# Substitutions in a minibinder against maltose O-acetyltransferase

A loop tyrosine, set between an aspartate and a glycine, marks the site studied here on maltose O-acetyltransferase from Histomonas meleagridis. The binder is an 82-residue miniprotein. Every reported effect is a computed assessment of a predicted structure, and neither structures nor outcomes are measured.

Target sequence, possibly a single domain: MAKLIGKYYPDLYIEPPFYCDYGINIKPKGNVYFNYNCILLDVCPITIGNNTMFARNVEVYTATRPSDAKTRNSRREYAKPIAISENCWIGGSATICPGVTIGDNIVVADGAVVVKDVPPNCRVAGVPAKIIKRLLLLEADK

Starting binder: GITFSEFFFLSIKKALKIVKEAEKKDDKPSKTETHELKEGDFRAIIKYSKKKNKVTLKYYRNDKKIAEVFIKVTKSFLKLVQ

Structure prediction before any mutation:
């Protein structure tokens, strides 16, 4: 990421604008890049692993409402944490839904809506997102 | 040296404190709080608008703007800072 954008700050990099609910629950671990117009609704933790990059207009939503109409009409809401692991590419306009864990080395295609956990080393696409390809395991850089 | 992720976290904690203090003793809804955080090569200008229910954080490294973050101050946010 840092080399790709010509910067030597192997750390968090955020293209403006960036939107969040609290900020305090966004937990990047190392080199994390956000392109512009990302929205992270961090009502509860959003953990992001090293070398993960987000394209423009990505939405990460930890908050939801109950499916049952009676419970929802009581105005109850809840949040489920999201974990996105290392070496991921989150494509433009993708949505990551509450409670999802995305494994290492994942490509989320543009426009995908991820509603279920994603095992490592794959590409997912579509609405709802499904595995469309297995990826090779990453080797450590020298 | 401090990383931007570390500085970001410090700036968010300061923003929460700014909102908490502004809500505790300030009853003028038009007041805007502007504060600065500086650590190493990084600076943040943190603005809290009670009227707009918004925190804006503008980030600089060596006087170059590098990021801008917006937080909506909701009732849940205010509950968090108490």

That tyrosine is target Y22. The binder's first helix lies against target D11, L12, I14, G23 and I24, its fourth strand pairs with target F18 and C20, and its second helix meets Y22. Each mutant is made from, and compared with, the parent, the best design so far. Substituted positions are always the binder's.

## 1. Position 70

The substitution is F to W at position 70, where phenylalanine rests on target P17 and Y19 and pairs its backbone with F18 and C20. The predicted outcome for target engagement is a loss. No reliable pose emerges, perhaps because the indole is too bulky beside the paired strands.

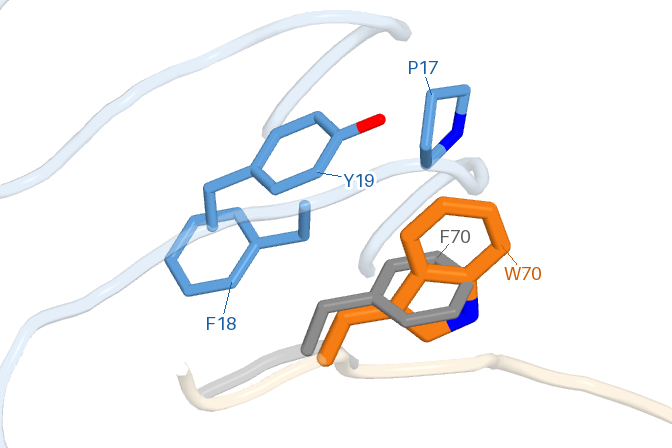
F to W at position 70 near target P17, F18 and Y19, with the old side chain gray, the new one orange and target residues blue. Dashes in these pictures mark polar contacts in a single prediction; some don't hold up in repeat predictions, and the text doesn't count them.

## 2. Positions 5 and 16

This mutant combines S to D at position 5 and L to F at position 16. The serine hydrogen-bonds to target D11 and touches L12, while the leucine contacts I24. The pair appears strongly detrimental to predicted binding. The pose becomes uncertain. Repulsion between the new aspartate and D11 is plausible, though the phenylalanine may contribute.

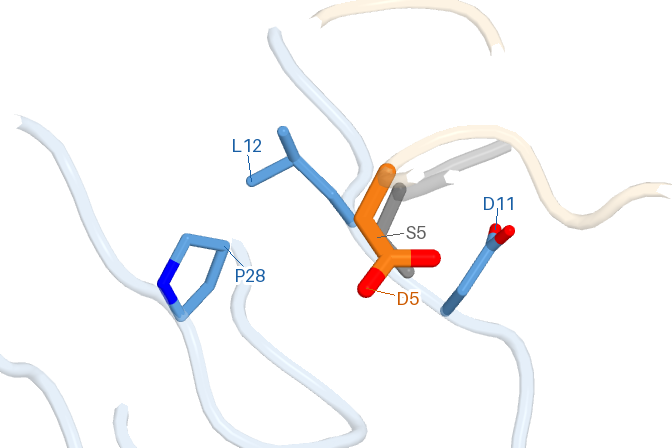
S to D at position 5, with target D11, L12 and P28.

## 3. Position 61

R to G at position 61 removes a third-strand side chain that lies against target Y9 and hydrogen-bonds to it. Were the binder to take on this substitution, the expected result would be a loss of binding. The mutant cannot be placed with confidence. Beyond removing the contact, glycine may loosen the binder's sheet.

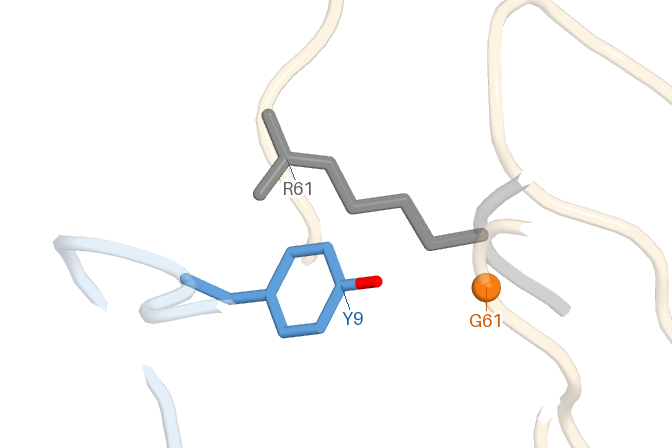
R to G at position 61, with target Y9.

## 4. Position 5

S to R at position 5 replaces the serine that hydrogen-bonds to target D11 and touches L12. Relative to the parent, this mutant is predicted to bind better, and it becomes the new parent. Arginine keeps the backbone hydrogen bond to D11, adds a salt bridge with it and reaches P28. These gains seem to outweigh binder R61 no longer resting on target Y9.

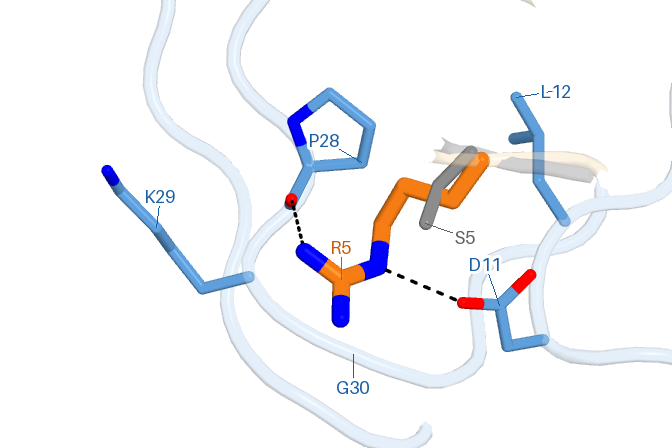
S to R at position 5, with target D11, L12, P28 and G30.

## 5. Position 5

R to K at position 5 exchanges the arginine that bridges to target D11 and contacts P28. In this mutant, predicted recognition of the target is far poorer. Lysine still touches both, but hydrogen-bonds to the G30 backbone and forms no salt bridge; binder F9 also leaves target I24. Positive charge alone seems insufficient without arginine's reach and broad guanidinium group.

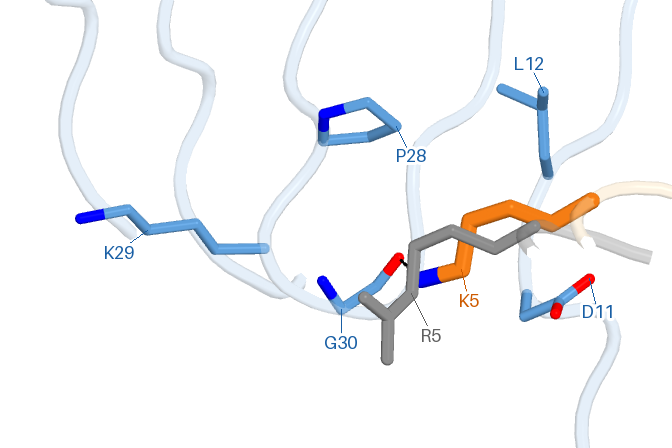
R to K at position 5, with target D11, L12, P28 and G30.

## 6. Positions 61, 68, 76 and 77

The substitutions are R to K at position 61, E to N at 68, S to G at 76 and F to L at 77. In the parent, R61 grazes target P10, E68 pairs with the target F18 backbone, S76 grazes target Y22 and F77 lies against it. Predicted binding goes down sharply. No dependable pose remains. Losing a ring beside Y22 or putting glycine in a helix could matter, but the effects cannot be separated.

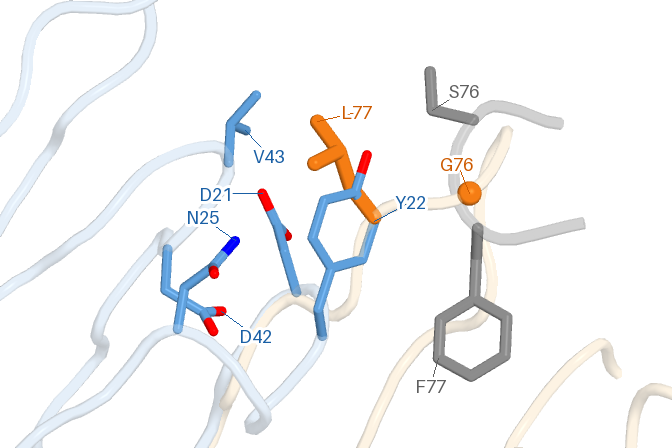
F to L at position 77 and S to G at 76, overlaid on the parent's pose, with target D21, Y22 and V43.

## 7. Positions 4, 5, 8 and 80

This mutant carries F to K at position 4, R to K at 5, F to R at 8 and L to I at 80. The phenylalanines cover target L12, F8 also reaching I14; the arginine bridges to D11, and the leucine touches Y22. The computed outcome for engagement is a large loss. The binder shifts to another pose, with K4 lacking stable contact, K5 and R8 only brushing the target, and I80 meeting target K27, P45 and T47. Charges probably suit the hydrophobic patch poorly, although lysine at position 5 is already damaging alone.

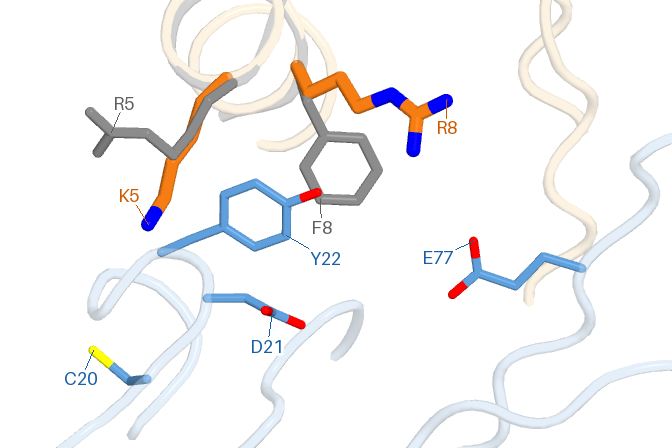
R to K at position 5 and F to R at 8, with the parent overlaid on the mutant's pose, near target C20, D21, Y22 and E77.

## 8. Positions 12 and 76

I to N at position 12 accompanies S to R at position 76. The isoleucine contacts target G23 and I24, while the serine scarcely reaches Y22. The pair appears beneficial to predicted binding and is carried forward. R76 forms salt bridges with target D21 and E77 and lies against Y22 and V43. N12 keeps only the G23 contact, binder F8 gains target G23 and I26, and binder I71 leaves Y22. The salt bridges are an attractive explanation, but neither substitution is tested alone.

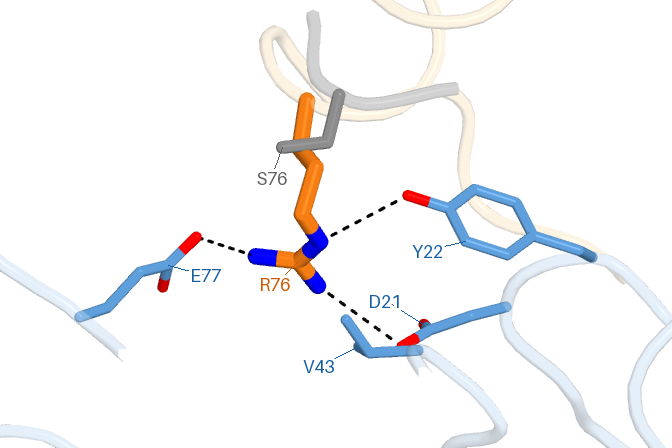
S to R at position 76, with target D21, Y22, V43 and E77.

## 9. Positions 4, 13, 68 and 77

The substitutions are F to Y at position 4, K to L at 13, E to R at 68 and F to Y at 77. The old residues respectively meet target D11 and L12, brush I24, pair with F18 and rest on Y22. Were the binder to adopt them, a large loss of binding would be expected. Each keeps its contacts, while binder R5 leaves target G30 and binder R76 and L80 gain contacts with target Y22 and I24. These shifts do not explain the drop.

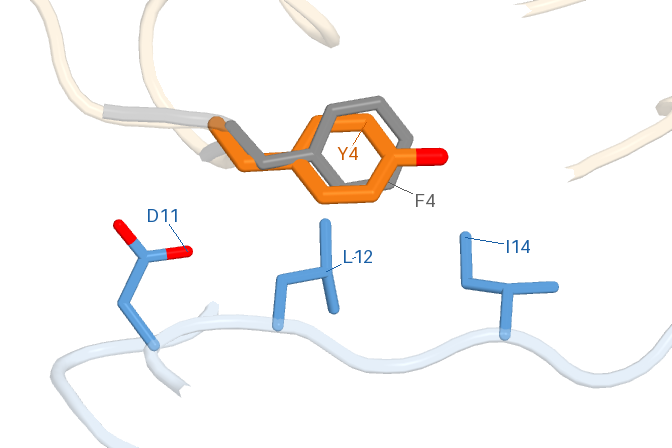
F to Y at position 4, with target D11, L12 and I14.

## 10. Positions 4, 9, 68 and 72

Here F to Y at position 4 joins F to N at 9, E to H at 68 and K to L at 72. Beforehand, F4 meets target D11 and L12, F9 covers I24, E68 pairs with F18, and K72 skims C20 and D21. Relative to the parent, the mutant is predicted to bind much worse. H68 adds contact with target P16 and L72 pairs with the C20 backbone, but N9 hardly reaches I24 and binder F8 leaves target G23. Reduced hydrophobic cover may be responsible, as may Y4, shared with the previous mutant.

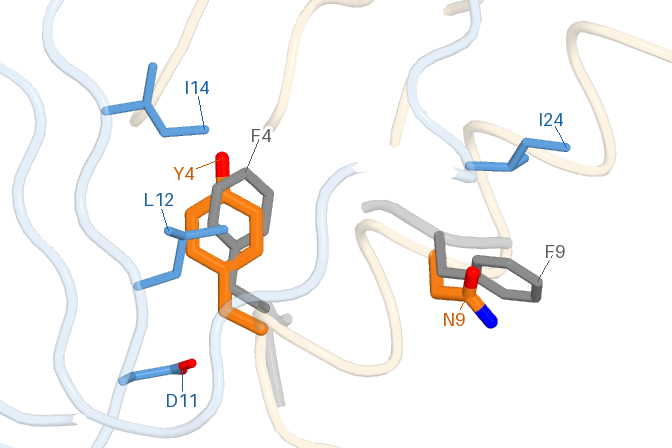
F to Y at position 4 and F to N at 9, with target D11, L12, I14 and I24.

## 11. Positions 12 and 69

N to F at position 12 and V to A at position 69 replace residues touching target G23 and F18, respectively. Modelled recognition of the target is poorer in this mutant. F12 spreads over target C20, G23 and I24, and A69 still meets F18. However, binder F8 moves from target G23 and I26 to F18, and binder I71 loses target C20. The larger ring and smaller strand residue may together disturb their neighbors' fit.

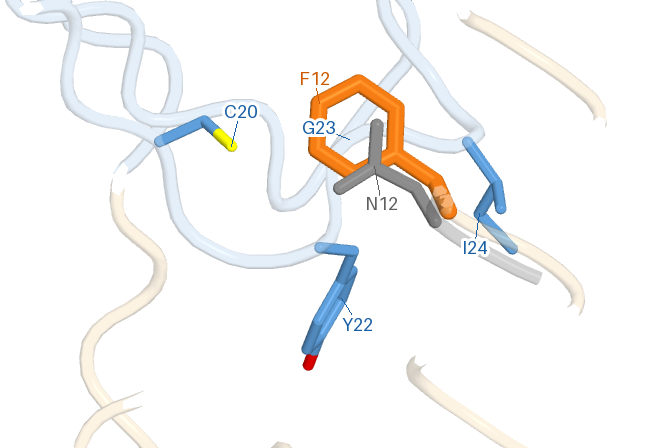
N to F at position 12, with target C20, G23 and I24.

## 12. Positions 70 and 77

This mutant has F to Y at both positions 70 and 77. The first ring lies on target P17 and Y19 above the paired backbones, the second on Y22. Predicted binding goes up, and the mutant becomes the parent. The contacts are unchanged and leave the gain unexplained. Tyrosine, unlike tryptophan, may fit position 70 because it preserves phenylalanine's shape. Y77 also occurs in mutant 9, so that loss may stem from its companions.

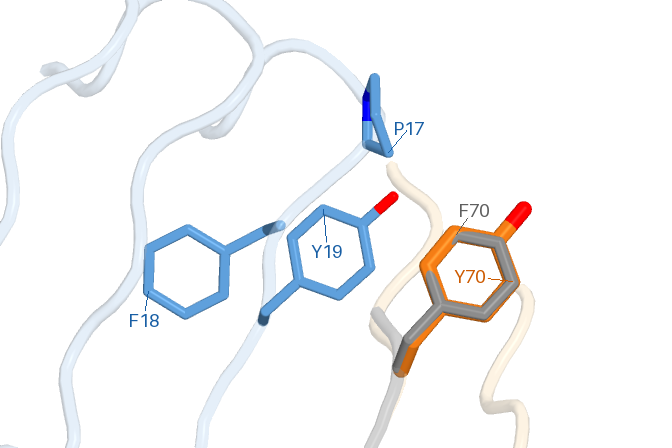
F to Y at position 70, with target P17, F18 and Y19.

## 13. Position 76

R to W at position 76 replaces the arginine that bridges to target D21 and E77 and touches V43. The predicted outcome for engagement is a large loss. Tryptophan hydrogen-bonds to target E77, and through its backbone to Y22, but both salt bridges disappear. A neutral ring seems a poor match for this acidic pair.

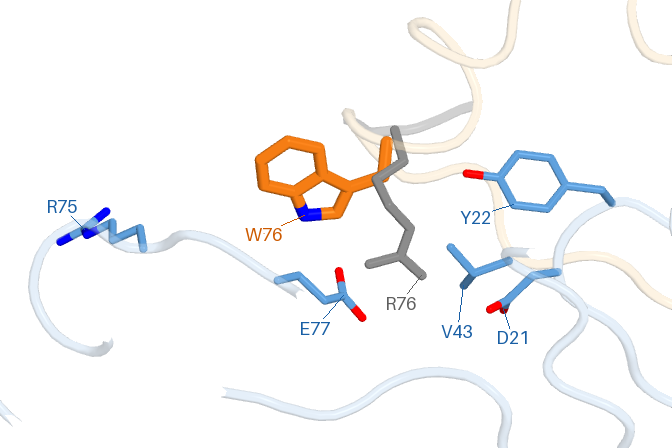
R to W at position 76, with target D21, Y22, V43 and E77.

## 14. Positions 16, 30, 55 and 67

The substitutions are L to M at position 16, S to G at 30, V to I at 55 and A to S at 67. L16 contacts target I24 and A67 grazes I14, while S30 and V55 make no lasting contact. The set appears beneficial to predicted binding and is retained. M16 spans target Y22 and I24, S67 hydrogen-bonds to the I14 backbone, and binder F4 also reaches I14. G30 and I55 stay off the interface. Methionine's flexible reach and serine's hydroxyl may both help, though neither is isolated.

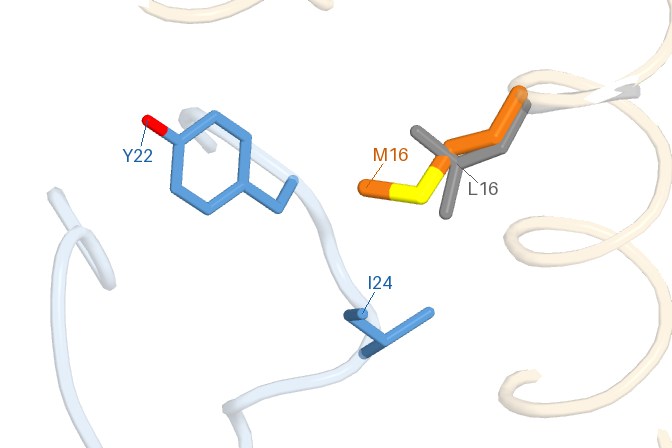
L to M at position 16, with target Y22 and I24.

## 15. Position 12

N to S at position 12 shortens the residue resting on target G23. Were the binder to take it on, binding would be expected to stay about the same, so the parent stands. Serine still touches G23, although binder R5 lies less closely on target D11 and binder M16 leaves Y22. Either small polar side chain seems adequate here.

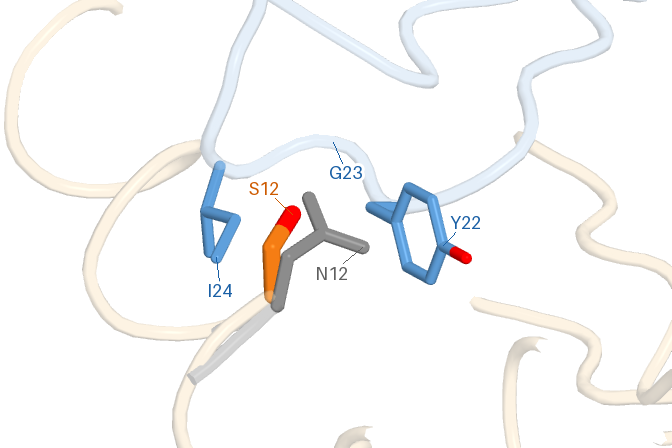
N to S at position 12, with target Y22, G23 and I24.

## 16. Position 68

E to R at position 68 reverses the charge of a residue paired with the target F18 backbone. Relative to the parent, predicted binding is about the same, and the substitution is not kept. The pairing persists, though binder R5 again lies less closely on target D11. A backbone contact plausibly tolerates either charge, suggesting that this substitution does not by itself account for mutant 9.

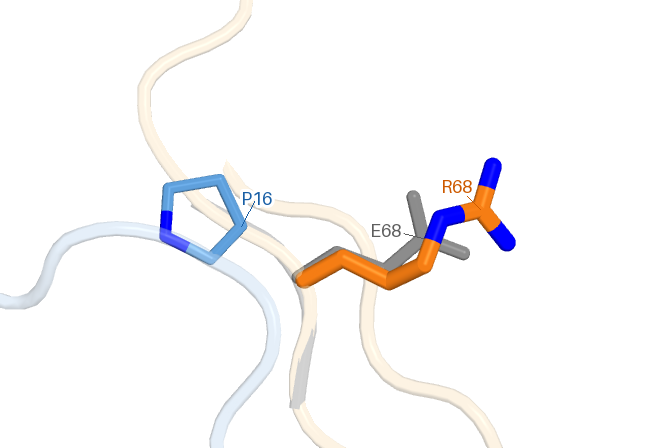
E to R at position 68, with target P16.

## The resulting design and the target's preferences

The best design is mutant 14, which has a confidently modelled interface and is predicted to bind far better than the starting binder.

Final binder: GITFREFFFLSNKKAMKIVKEAEKKDDKPGKTETHELKEGDFRAIIKYSKKKNKITLKYYRNDKKISEVYIKVTKRYLKLVQ

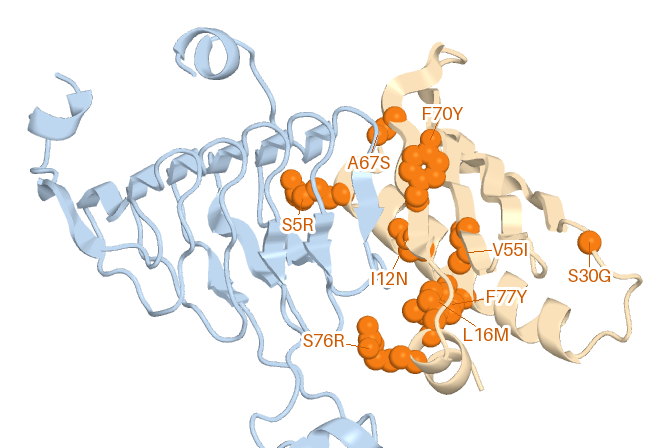
The final complex, with the target pale blue, the binder pale orange and side chains differing from the start as orange spheres.

The predictions favor arginine at both acidic spots: binder position 5 against target D11, and position 76 against target D21 and E77. Lysine at 5 and tryptophan at 76 are poor replacements. Between these anchors, the favored design keeps phenylalanines at 4, 8 and 9 over target L12, I14, I24 and I26, and surrounds target Y22 with binder M16, Y77 and L80. Asparagine or serine suits position 12, opposite target G23.

Along the paired strand, the predictions favor preserving the backbone bonds from positions 68 and 70 to target F18 and C20, with either charge at 68 and phenylalanine or tyrosine at 70. They disfavor tryptophan at 70 and glycine at 61. On the weaker evidence of combined substitutions, they also argue against aspartate at 5, polar or charged replacements for the first helix's phenylalanines, and a large ring at 12 together with alanine at 69.